# Fitting a nanobody to an Algoriphagus lipoprotein

The site on this Algoriphagus lipoprotein posed a problem of mixed chemistry. It was rich in acidic side chains, yet it also held two arginines and several exposed hydrophobic residues, so a nanobody had to accommodate both signs of charge while covering nonpolar surface. All structures and binding effects described here were predicted by computation, and none was measured.

Target sequence: MKINYLVAFATMLVFSFSCQEKENPIQACGVENPVANLTWLNERVEELESTEFGRNYSYISEVLYQGQTLFMEGNCCPNCNSVFTYYDCQGNLFEDEIASTEVTENKLIWKSESSLCTVGE

Starting nanobody: QVQLQESGGGLVQAGGSLRLSCAVSGIWSSINYTYWYRQAPGKQRELVAIILSNGITSYADSAKGRFTISRDNTKNTVYLQMDNLKPEDTAVYYCNALTSRASYWGQGTQVTVSS

Computed backbone of the complex, before any changes:
């Protein structure tokens, strides 16, 4: 018996890798200008721009946490709790506890043009 | 187990009022933000109103002056008071609660405004 059946199985494995790549948005997270080029993040920014609170006080940063890129949503609201929300590259809430001393490379990537925040200045 | 349960939807004539409720179980003290969204058939889901756990509110431009979001800590419930309703307010309305760890959605309540 010759190896023709092994070639068919190898073809199936290649197809499986292609499916996994389409399900893995890590490559989308590596894009320049993620507000424009990550669909979920663009939609979140549009939602924040649709309200006075989001326009005045909300902002989004790109951060590094334990070697992983996360997007951090915060606000500069004067009488609000300092609460940060972290998203992974797929737009899912990052559910692990974040040690603030391990959050690095904070880069502001969005605040509204009408923002009252001074972050990123 | 976390549950968000919307209620208070229904059929109302233009110019009328409805009060929507979002009853929350399992996470009330952990909520940072509560949102009301709506989605009309064939349209993208849109943000309507925001309330923070400290009581600060904000509204989409389409809702300003007509809609009021509020919360009641004794009933673990967020409300959307909708006044002067218009046919374009017809949609399924969803509440969404955001903690530092997760986002939770209700199943929606239908609001239909007839002309």
């Amino acid at each position: 018996m010759k190896i023709n059946y092994l070639v068919a199985f190898a073809t199936m494995l290649v197809f499986s890798f292609s499916c996994q790549e389409k399900e893995n948005p890590i490559q989308a997270c590596g894009v320049e200008n993620p507000v424009a080029n990550l669909t979920w993040l663009n939609e979140r920014v549009e939602e924040l721009e649709s309200t006075e609170f989001g326009r005045n006080y909300s902002y989004i940063s790109e951060v590094l946490y334990q070697g992983q890129t996360l997007f951090m949503e915060g606000n500069c609201c004067p009488n609000c709790n300092s609460v940060f929300t972290y998203y992974d590259c797929q737009g899912n809430l990052f559910e692990d506890e974040i040690a603030s001393t391990e959050v690095t490379e904070n880069k502001l990537i969005w605040k509204s043009e009408s923002s009252l925040c001074t972050v990123g200045e | 187990q976390v549950q968000l349960q919307e209620s208070g939807g229904g059929l109302v004539q233009a110019g009328g009022s409805l009060r929507l409720s979002c009853a929350v179980s399992g996470i009330w003290s952990s909520i940072n933000y509560t949102y009301w969204y709506r989605q009309a058939p064939g349209k993208q889901r849109e943000l309507v109103a925001i309330i923070l756990s400290n009581g600060i509110t904000s509204y989409a431009d389409s809702a300003k002056g007509r809609f009021t979001i509020s919360r009641d800590n004794t009933k673990n419930t967020v409300y959307l008071q909708m006044d002067n309703l218009k046919p374009e307010d017809t949609a399924v309305y969803y509440c969404n609660a955001l903690t530092s760890r997760a986002s939770y959605w209700g199943q929606g309540t239908q609001v239909t405004v007839s002309s």

Residues are numbered sequentially along each chain, without an antibody numbering scheme. Every swap was made in the binder, and "the parent" means the best design at that point.

In the starting model, the binder's CDR1 residues Tyr33 and Tyr35 hydrogen-bonded to target Asn75 and Arg44, respectively. CDR2 gathered around target Phe53, while CDR3 reached target Leu93 and Glu95. The framework also took part: its Tyr37 hydrogen-bonded to target Glu47, and its Asp61 and Lys64 formed salt bridges with target Arg55 and Glu52.

## 1. S58D, Y59I and L98R

With S58D and Y59I in CDR2 and L98R in CDR3, predicted binding was much stronger, and this variant became the parent. Asp58 kept serine's hydrogen bonds to the backbone of target Glu52 and Phe53 and added packing against Thr51 and Glu52, despite sharing the latter's charge. Position 59 remained marginal.

Arg98 exchanged leucine's contact with target Leu93 for packing and a hydrogen bond with Tyr87, although it approached the target's positive Arg44. Binder Arg101 gained a salt bridge to target Glu97, and binder Asp61 a backbone hydrogen bond to target Ser50. The added contacts probably outweighed the repulsions, but no single swap could be credited.

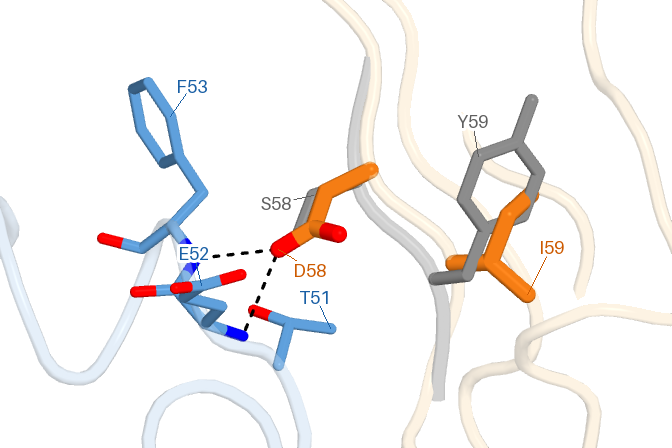
S58D and Y59I are shown with old side chains in gray, new ones in orange, and target Thr51, Glu52 and Phe53 in blue. Dashes in these pictures mark polar contacts in a single prediction; the text counts only contacts that most of the models share.

## 2. Y35F and S100N

Pairing Y35F in CDR1 with S100N in CDR3 made the modelled interaction much weaker. The complex could not be placed reliably, so its new contacts were unknown. Phenylalanine lacked the hydroxyl through which Tyr35 had bonded to target Arg44, a plausible cost, whereas Ser100 had only grazed target Phe84.

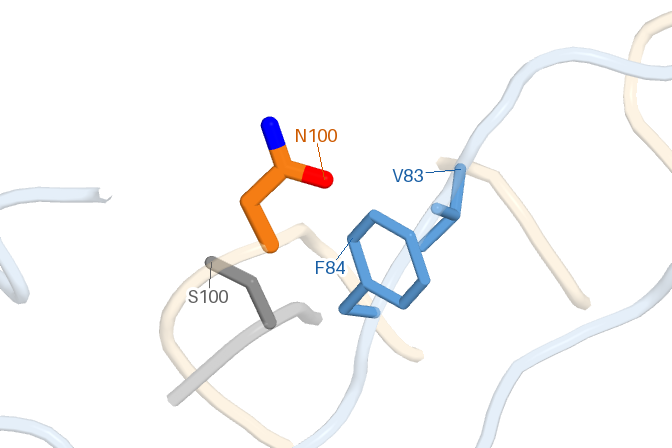
S100N is shown beside target Val83 and Phe84.

## 3. D58Y and A102S

The variant carrying D58Y and A102S underperformed the parent in silico by a wide margin, and no dependable binding geometry emerged. A tyrosine ring may have been too large for the place Asp58 occupied against the backbone of target Glu52 and Phe53. Ala102, in CDR3, had made little contact with target Leu93.

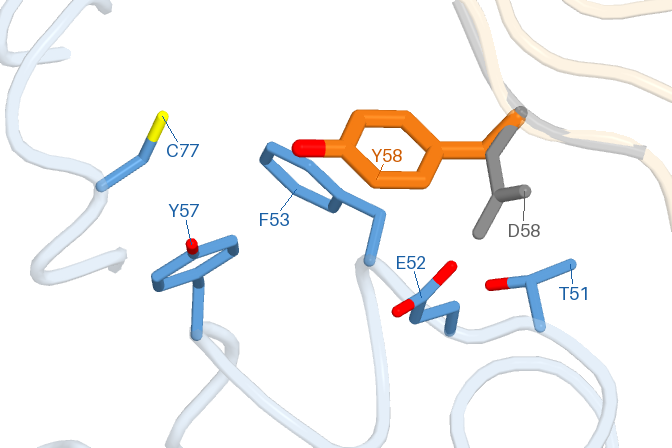
D58Y appears with target Thr51, Glu52, Phe53, Tyr57 and Cys77.

## 4. Y35M and R101K

Predicted binding was far weaker after Y35M and R101K. The parent had used Tyr35 to bond to target Arg44 and Arg101 to pair with target Glu97. Methionine removed the hydroxyl, while lysine kept the charge but offered fewer hydrogen-bonding options. Either could have mattered, and the model was too uncertain to show new contacts.

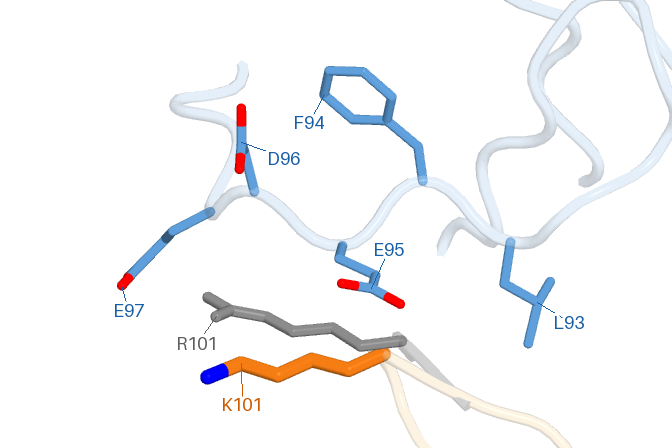
R101K is laid onto the parent's pose, alongside target residues Leu93 to Glu97.

## 5. Y33W and A102R

Y33W and A102R gave a variant expected to be a much stronger binder, and both swaps were carried forward. Trp33 gave up tyrosine's hydrogen bond to target Asn75 and rested against the hydrophobic Val83. Arg102 reached target Glu95 and formed a salt bridge that alanine could not make.

Nonpolar burial and charge pairing were both plausible contributors. The gain came even though binder Asn32 lost its packing against target Val83, as did binder Arg98 against target Tyr87.

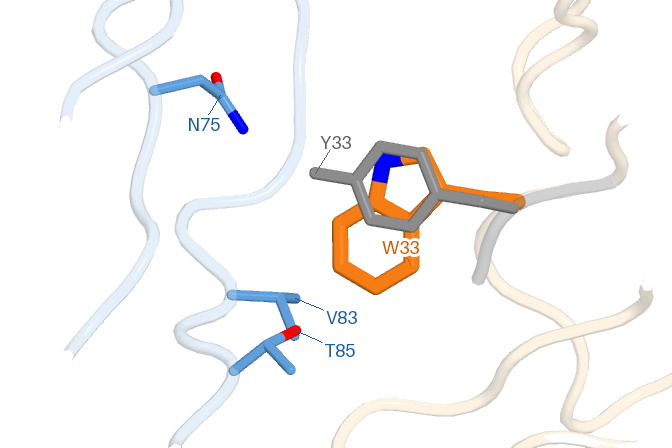
Y33W is shown among target Asn75, Val83 and Thr85.

## 6. Y35D and D58T

The modelled interaction got much weaker with Y35D and D58T, and the binder's placement was unresolved. Aspartate at 35 might seem a natural partner for target Arg44, but it may have lacked tyrosine's reach. Threonine at 58 also brought a branched side chain to where aspartate had bonded to the target backbone.

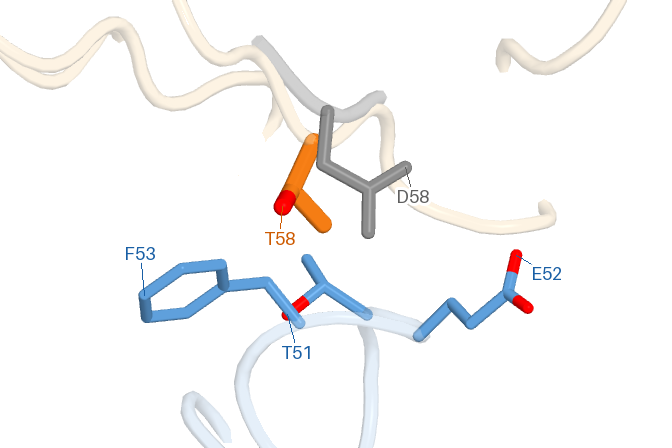
D58T is superimposed on the parent's pose near target Thr51, Glu52 and Phe53.

## 7. R98K, R101I and S103Q

Three CDR3 swaps, R98K, R101I and S103Q, together weakened predicted binding. Lys98 preserved the hydrogen bond to target Tyr87, and Gln103 lay against target Leu93 as serine had. Ile101, however, lost arginine's packing along target Glu95 and Glu97. Removing a positive residue from that acidic stretch was the likeliest cost, and a new salt bridge from binder Arg45 to target Glu47 did not rescue the variant.

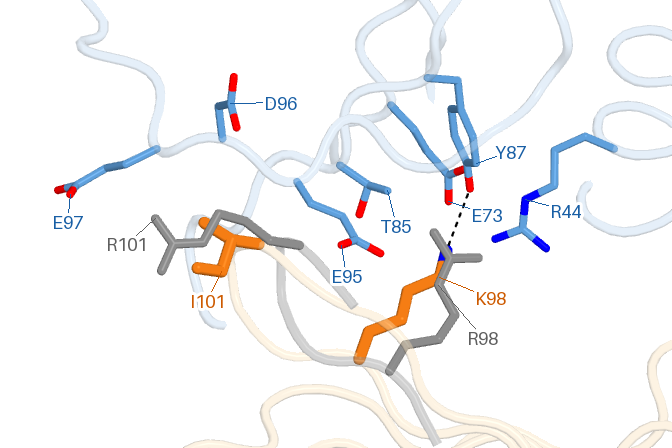
R98K and R101I are shown with target residues including Arg44, Tyr87, Glu95 and Glu97.

## 8. D58S and R98Y

With D58S and R98Y, the design was expected to be a weaker binder. Ser58 held on to target Phe53 but lost the bond to the Glu52 backbone. Tyr98 leaned on target Leu93 instead of bonding to Tyr87, and binder Trp33 shifted from target Val83 to Phe53. Relieving the like-charge approach to target Arg44 apparently did not repay these changes.

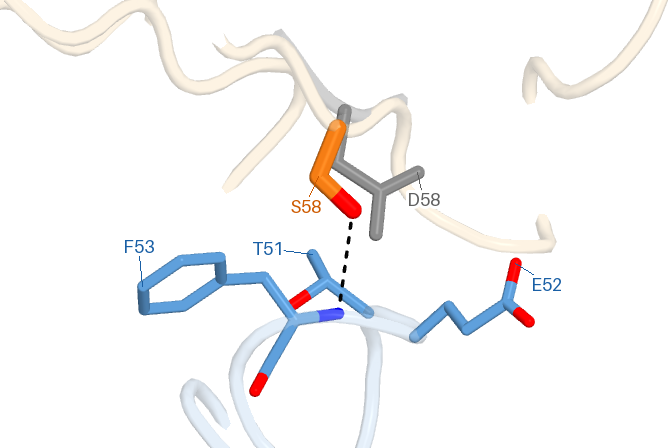
D58S appears next to target Thr51, Glu52 and Phe53.

## 9. L52F and T57P

The variant with L52F and T57P, both in CDR2, outperformed the parent in silico and replaced it. Phe52 met target Phe53 as leucine had, now as an aromatic pair. Neither threonine nor proline at 57 made a lasting target contact, but proline may have restrained the loop.

Next door, binder Asp58 gained packing and a hydrogen bond with target Thr51 while releasing the Glu52 backbone. Binder Ile50 and Ile56 lost contact with target Thr51 and Phe53, respectively, so the benefit may have come from a reseating of CDR2.

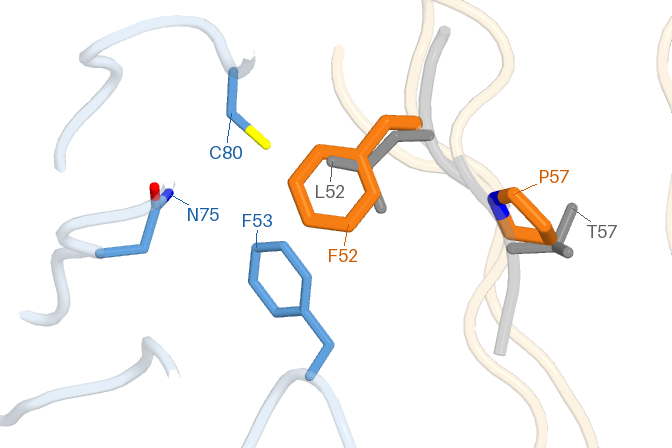
L52F and T57P are shown with target Phe53, Asn75 and Cys80.

## 10. Y35F and D58I

Combining Y35F with D58I left predicted binding far weaker, with no trustworthy model of the complex. Both swaps removed polar groups from positions that had formed hydrogen bonds, 35 with target Arg44 and 58 with target Thr51 and Phe53. Nonpolar replacements presumably could not make up for them.

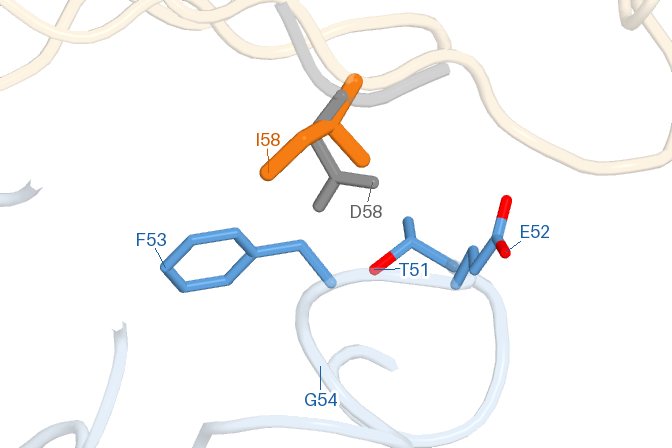
D58I is placed on the parent's pose beside target residues Thr51 to Gly54.

## 11. Y35N and I59V

Y35N with I59V greatly weakened the modelled interaction. Asn35 lost the bond to target Arg44 and found no stable partner, suggesting that polarity without tyrosine's length was insufficient. Val59 stayed peripheral, like isoleucine. Elsewhere, binder Trp33 came away from target Val83, and binder Asp58 moved from target Thr51 toward the like-charged Glu52.

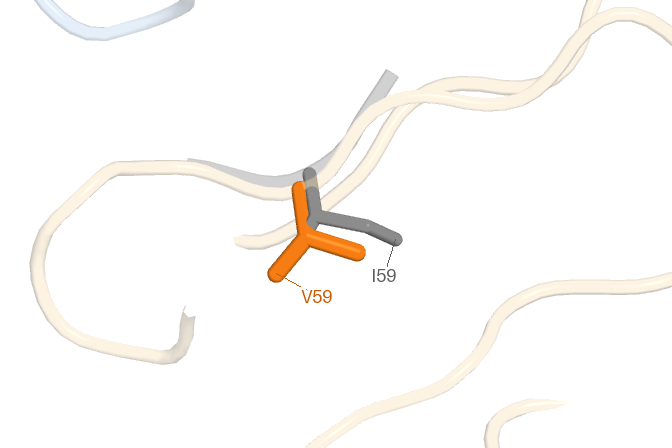
I59V is shown with no target residue near enough to be drawn.

## 12. D58G and R101Y

The variant bearing D58G and R101Y was expected to be a much weaker binder. Gly58 lost aspartate's hydrogen bonds to target Thr51 and Phe53 and only brushed the latter. Tyr101 still lay along target Glu95, Asp96 and Glu97, but without arginine's charge or its bond to the Glu95 backbone. Both losses could have contributed.

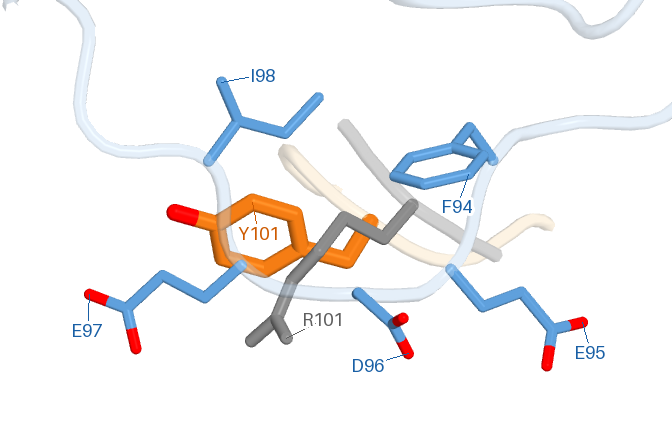
R101Y appears alongside target residues Phe94 to Ile98.

## 13. Y35R, F52L and S53G

With Y35R, F52L and S53G, the design underperformed heavily in silico, and its contacts could not be assigned. Arginine at 35 may have been repelled by target Arg44, tyrosine's former partner. Leu52 removed the ring that had met target Phe53, and glycine may have loosened CDR2, although binder Ser53 had held no consistent contact.

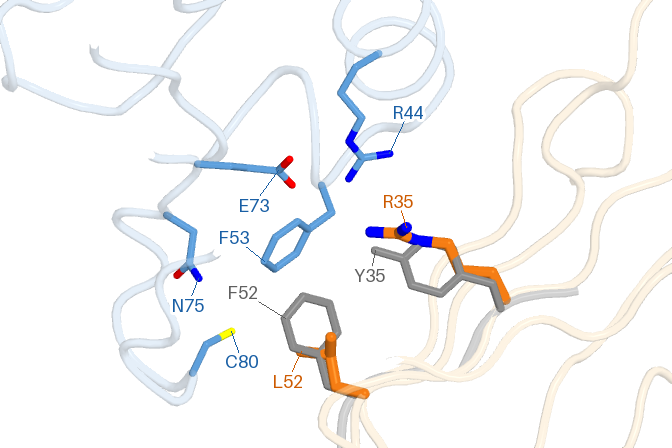
F52L and Y35R are shown with target Arg44, Phe53, Glu73, Asn75 and Cys80.

## 14. I59V and R98W

Predicted binding became much weaker with I59V and R98W. Trp98 settled against target Thr85 and Leu93 and removed a positive charge near Arg44, while Val59 hardly met the target. The parent's Arg98 no longer bonded to target Tyr87, so these local contacts did not explain the result. As in variant 11, which shared I59V, binder Asp58 left target Thr51 for Glu52, hinting at an indirect effect.

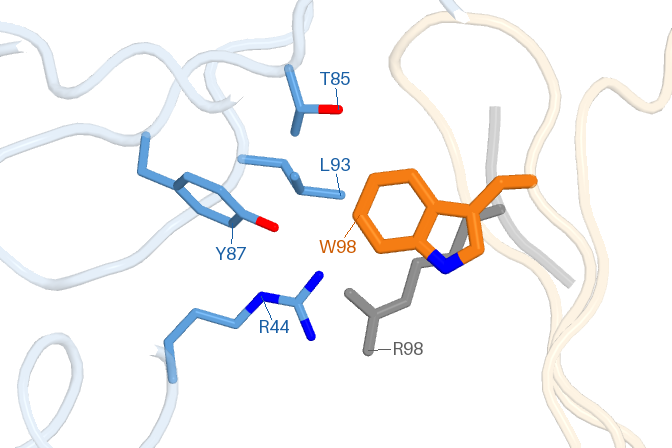
R98W is shown among target Arg44, Thr85, Tyr87 and Leu93.

## 15. W33F and R102A

After W33F and R102A, the modelled interaction was far weaker. Phe33 still touched target Val83, and Arg102 had only skimmed target Leu93 and Glu95 in this parent. Binder Arg101 traded its bond to the target's Glu95 backbone for a salt bridge with Glu97. The contacts accounted poorly for so large a drop, though a smaller ring and less positive charge were possible causes.

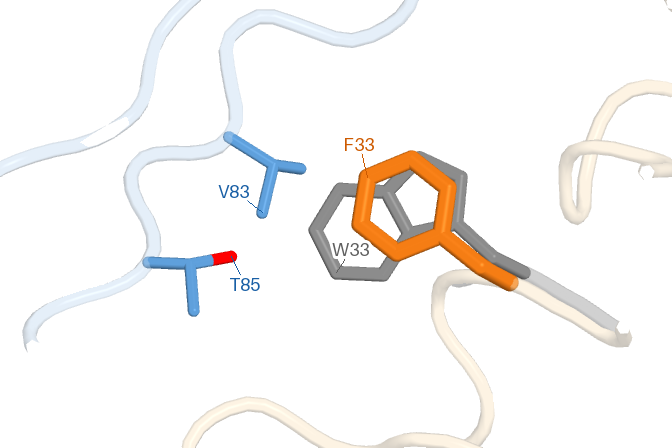
W33F appears beside target Val83 and Thr85.

## 16. F52P and D58S

F52P and D58S produced a variant that underperformed markedly in silico. Pro52 gave up the packing against target Phe53 and scarcely reached Cys80. Ser58 bonded to the backbone of target Glu52 and Phe53 but lost Thr51. Binder Trp33 also left target Val83, and binder Ile56 left target Asn79, suggesting a disturbance that spread beyond the swapped positions.

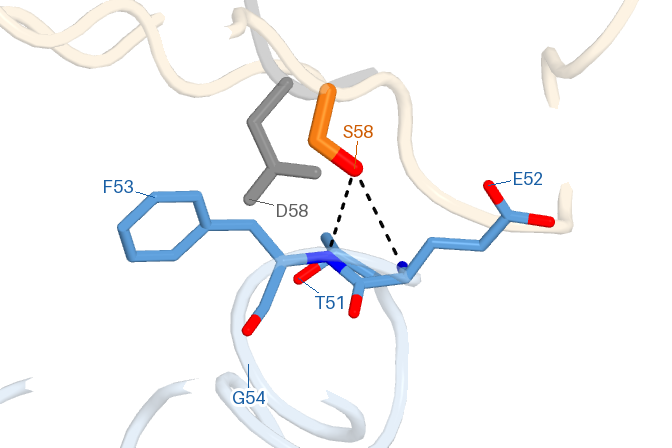
D58S is shown with target Thr51, Glu52, Phe53 and Gly54.

## 17. Y35F, D58M and S100G

The combination of Y35F, D58M and S100G was expected to bind far more weakly, and it yielded no reliable arrangement of the two proteins. As in variant 10, the polar groups serving target Arg44 and Thr51 were removed together, which may have been enough. Ser100 had only skirted the target surface around Phe84.

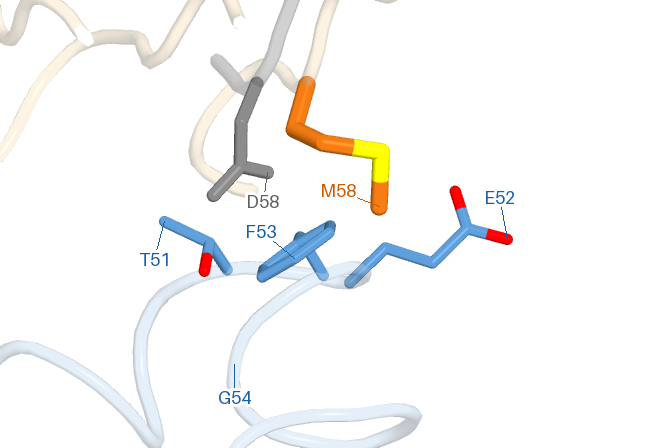
D58M appears near target residues Thr51 to Gly54.

## 18. Y35R and S100K

Y35R and S100K made predicted binding much weaker. Arg35 sat close to target Arg44, turning a hydrogen bond into a likely repulsion, and binder Arg98 was no longer near that residue. Lys100 made only glancing contact with target Val83 and Phe84, so it seemed to offer no more than serine had.

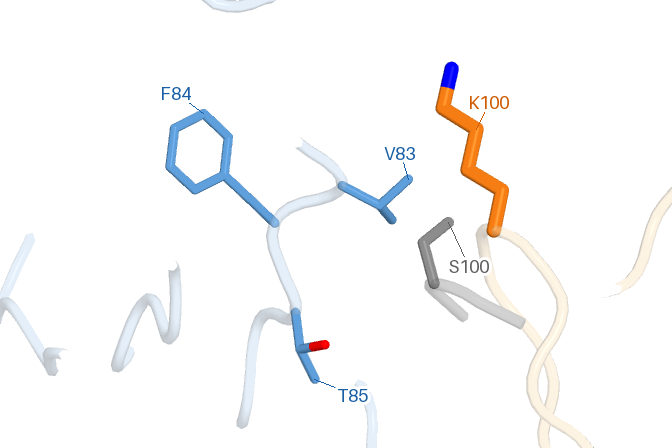
S100K is shown next to target Val83, Phe84 and Thr85.

## 19. D58N and S103T

With D58N and S103T, the modelled interaction got far weaker, and the binding geometry was uncertain. Asparagine is close to aspartate in size, so the contacts with target Thr51 and Phe53 may have depended on the carboxylate itself. Ser103 had lain at the fringe of target Leu93, but an effect of threonine there could not be excluded.

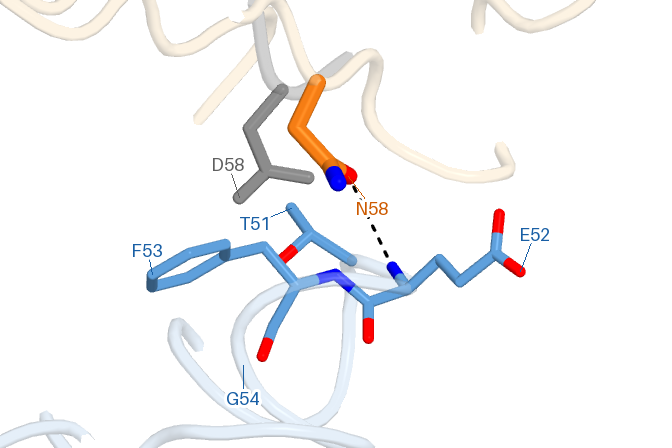
D58N is shown alongside target Thr51, Glu52, Phe53 and Gly54.

## The resulting design

The best design overall was variant 9, whose predicted binding was much stronger than that of the starting nanobody and whose interface was modelled with confidence. It carried Y33W, L52F, T57P, S58D, Y59I, L98R and A102R.

Final sequence: QVQLQESGGGLVQAGGSLRLSCAVSGIWSSINWTYWYRQAPGKQRELVAIIFSNGIPDIADSAKGRFTISRDNTKNTVYLQMDNLKPEDTAVYYCNARTSRRSYWGQGTQVTVSS

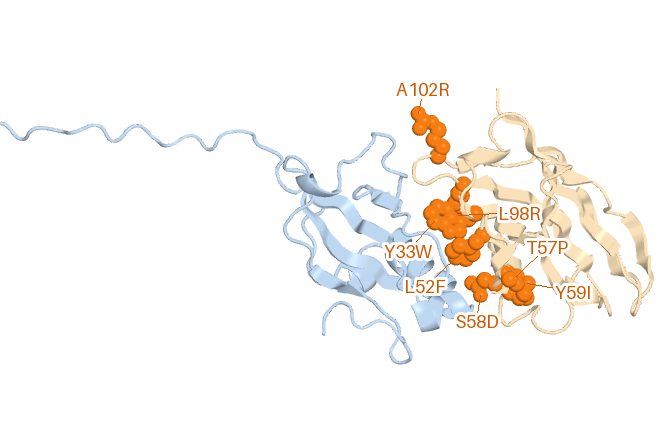
The whole final complex is shown with the target in pale blue, the binder in pale orange, and side chains that differ from the start as orange spheres.

## What this target wants from a binder

Because swaps always came in groups, preferences at single positions remained inferences. The predictions most consistently favored binder Tyr35, whose hydroxyl reached target Arg44, and binder Asp58, whose compact polar side chain fitted against target Thr51 and Phe53. Every variant that replaced either underperformed in silico, even those using the close analogues phenylalanine and asparagine.

For the hydrophobic patches, the predictions favored aromatic rings, with binder Trp33 on target Val83 and binder Phe52 on target Phe53. Pro57 and Ile59 accompanied improvements and may have shaped CDR2. In CDR3, arginines at 101 and 102 suited the target's acidic stretch from Glu95 to Glu97. Designs with Arg98 were also preferred, although its final contacts did not show why. The framework's Tyr37, Asp61 and Lys64 paired with target Glu47, Arg55 and Glu52, but were never varied.

The predictions argued against shortening position 35, removing its hydroxyl or making it positive, and against losing the carboxylate at 58. They also disfavored designs with smaller side chains at 33 or 52, aromatics at 98, or less positive charge facing the target's acidic loop.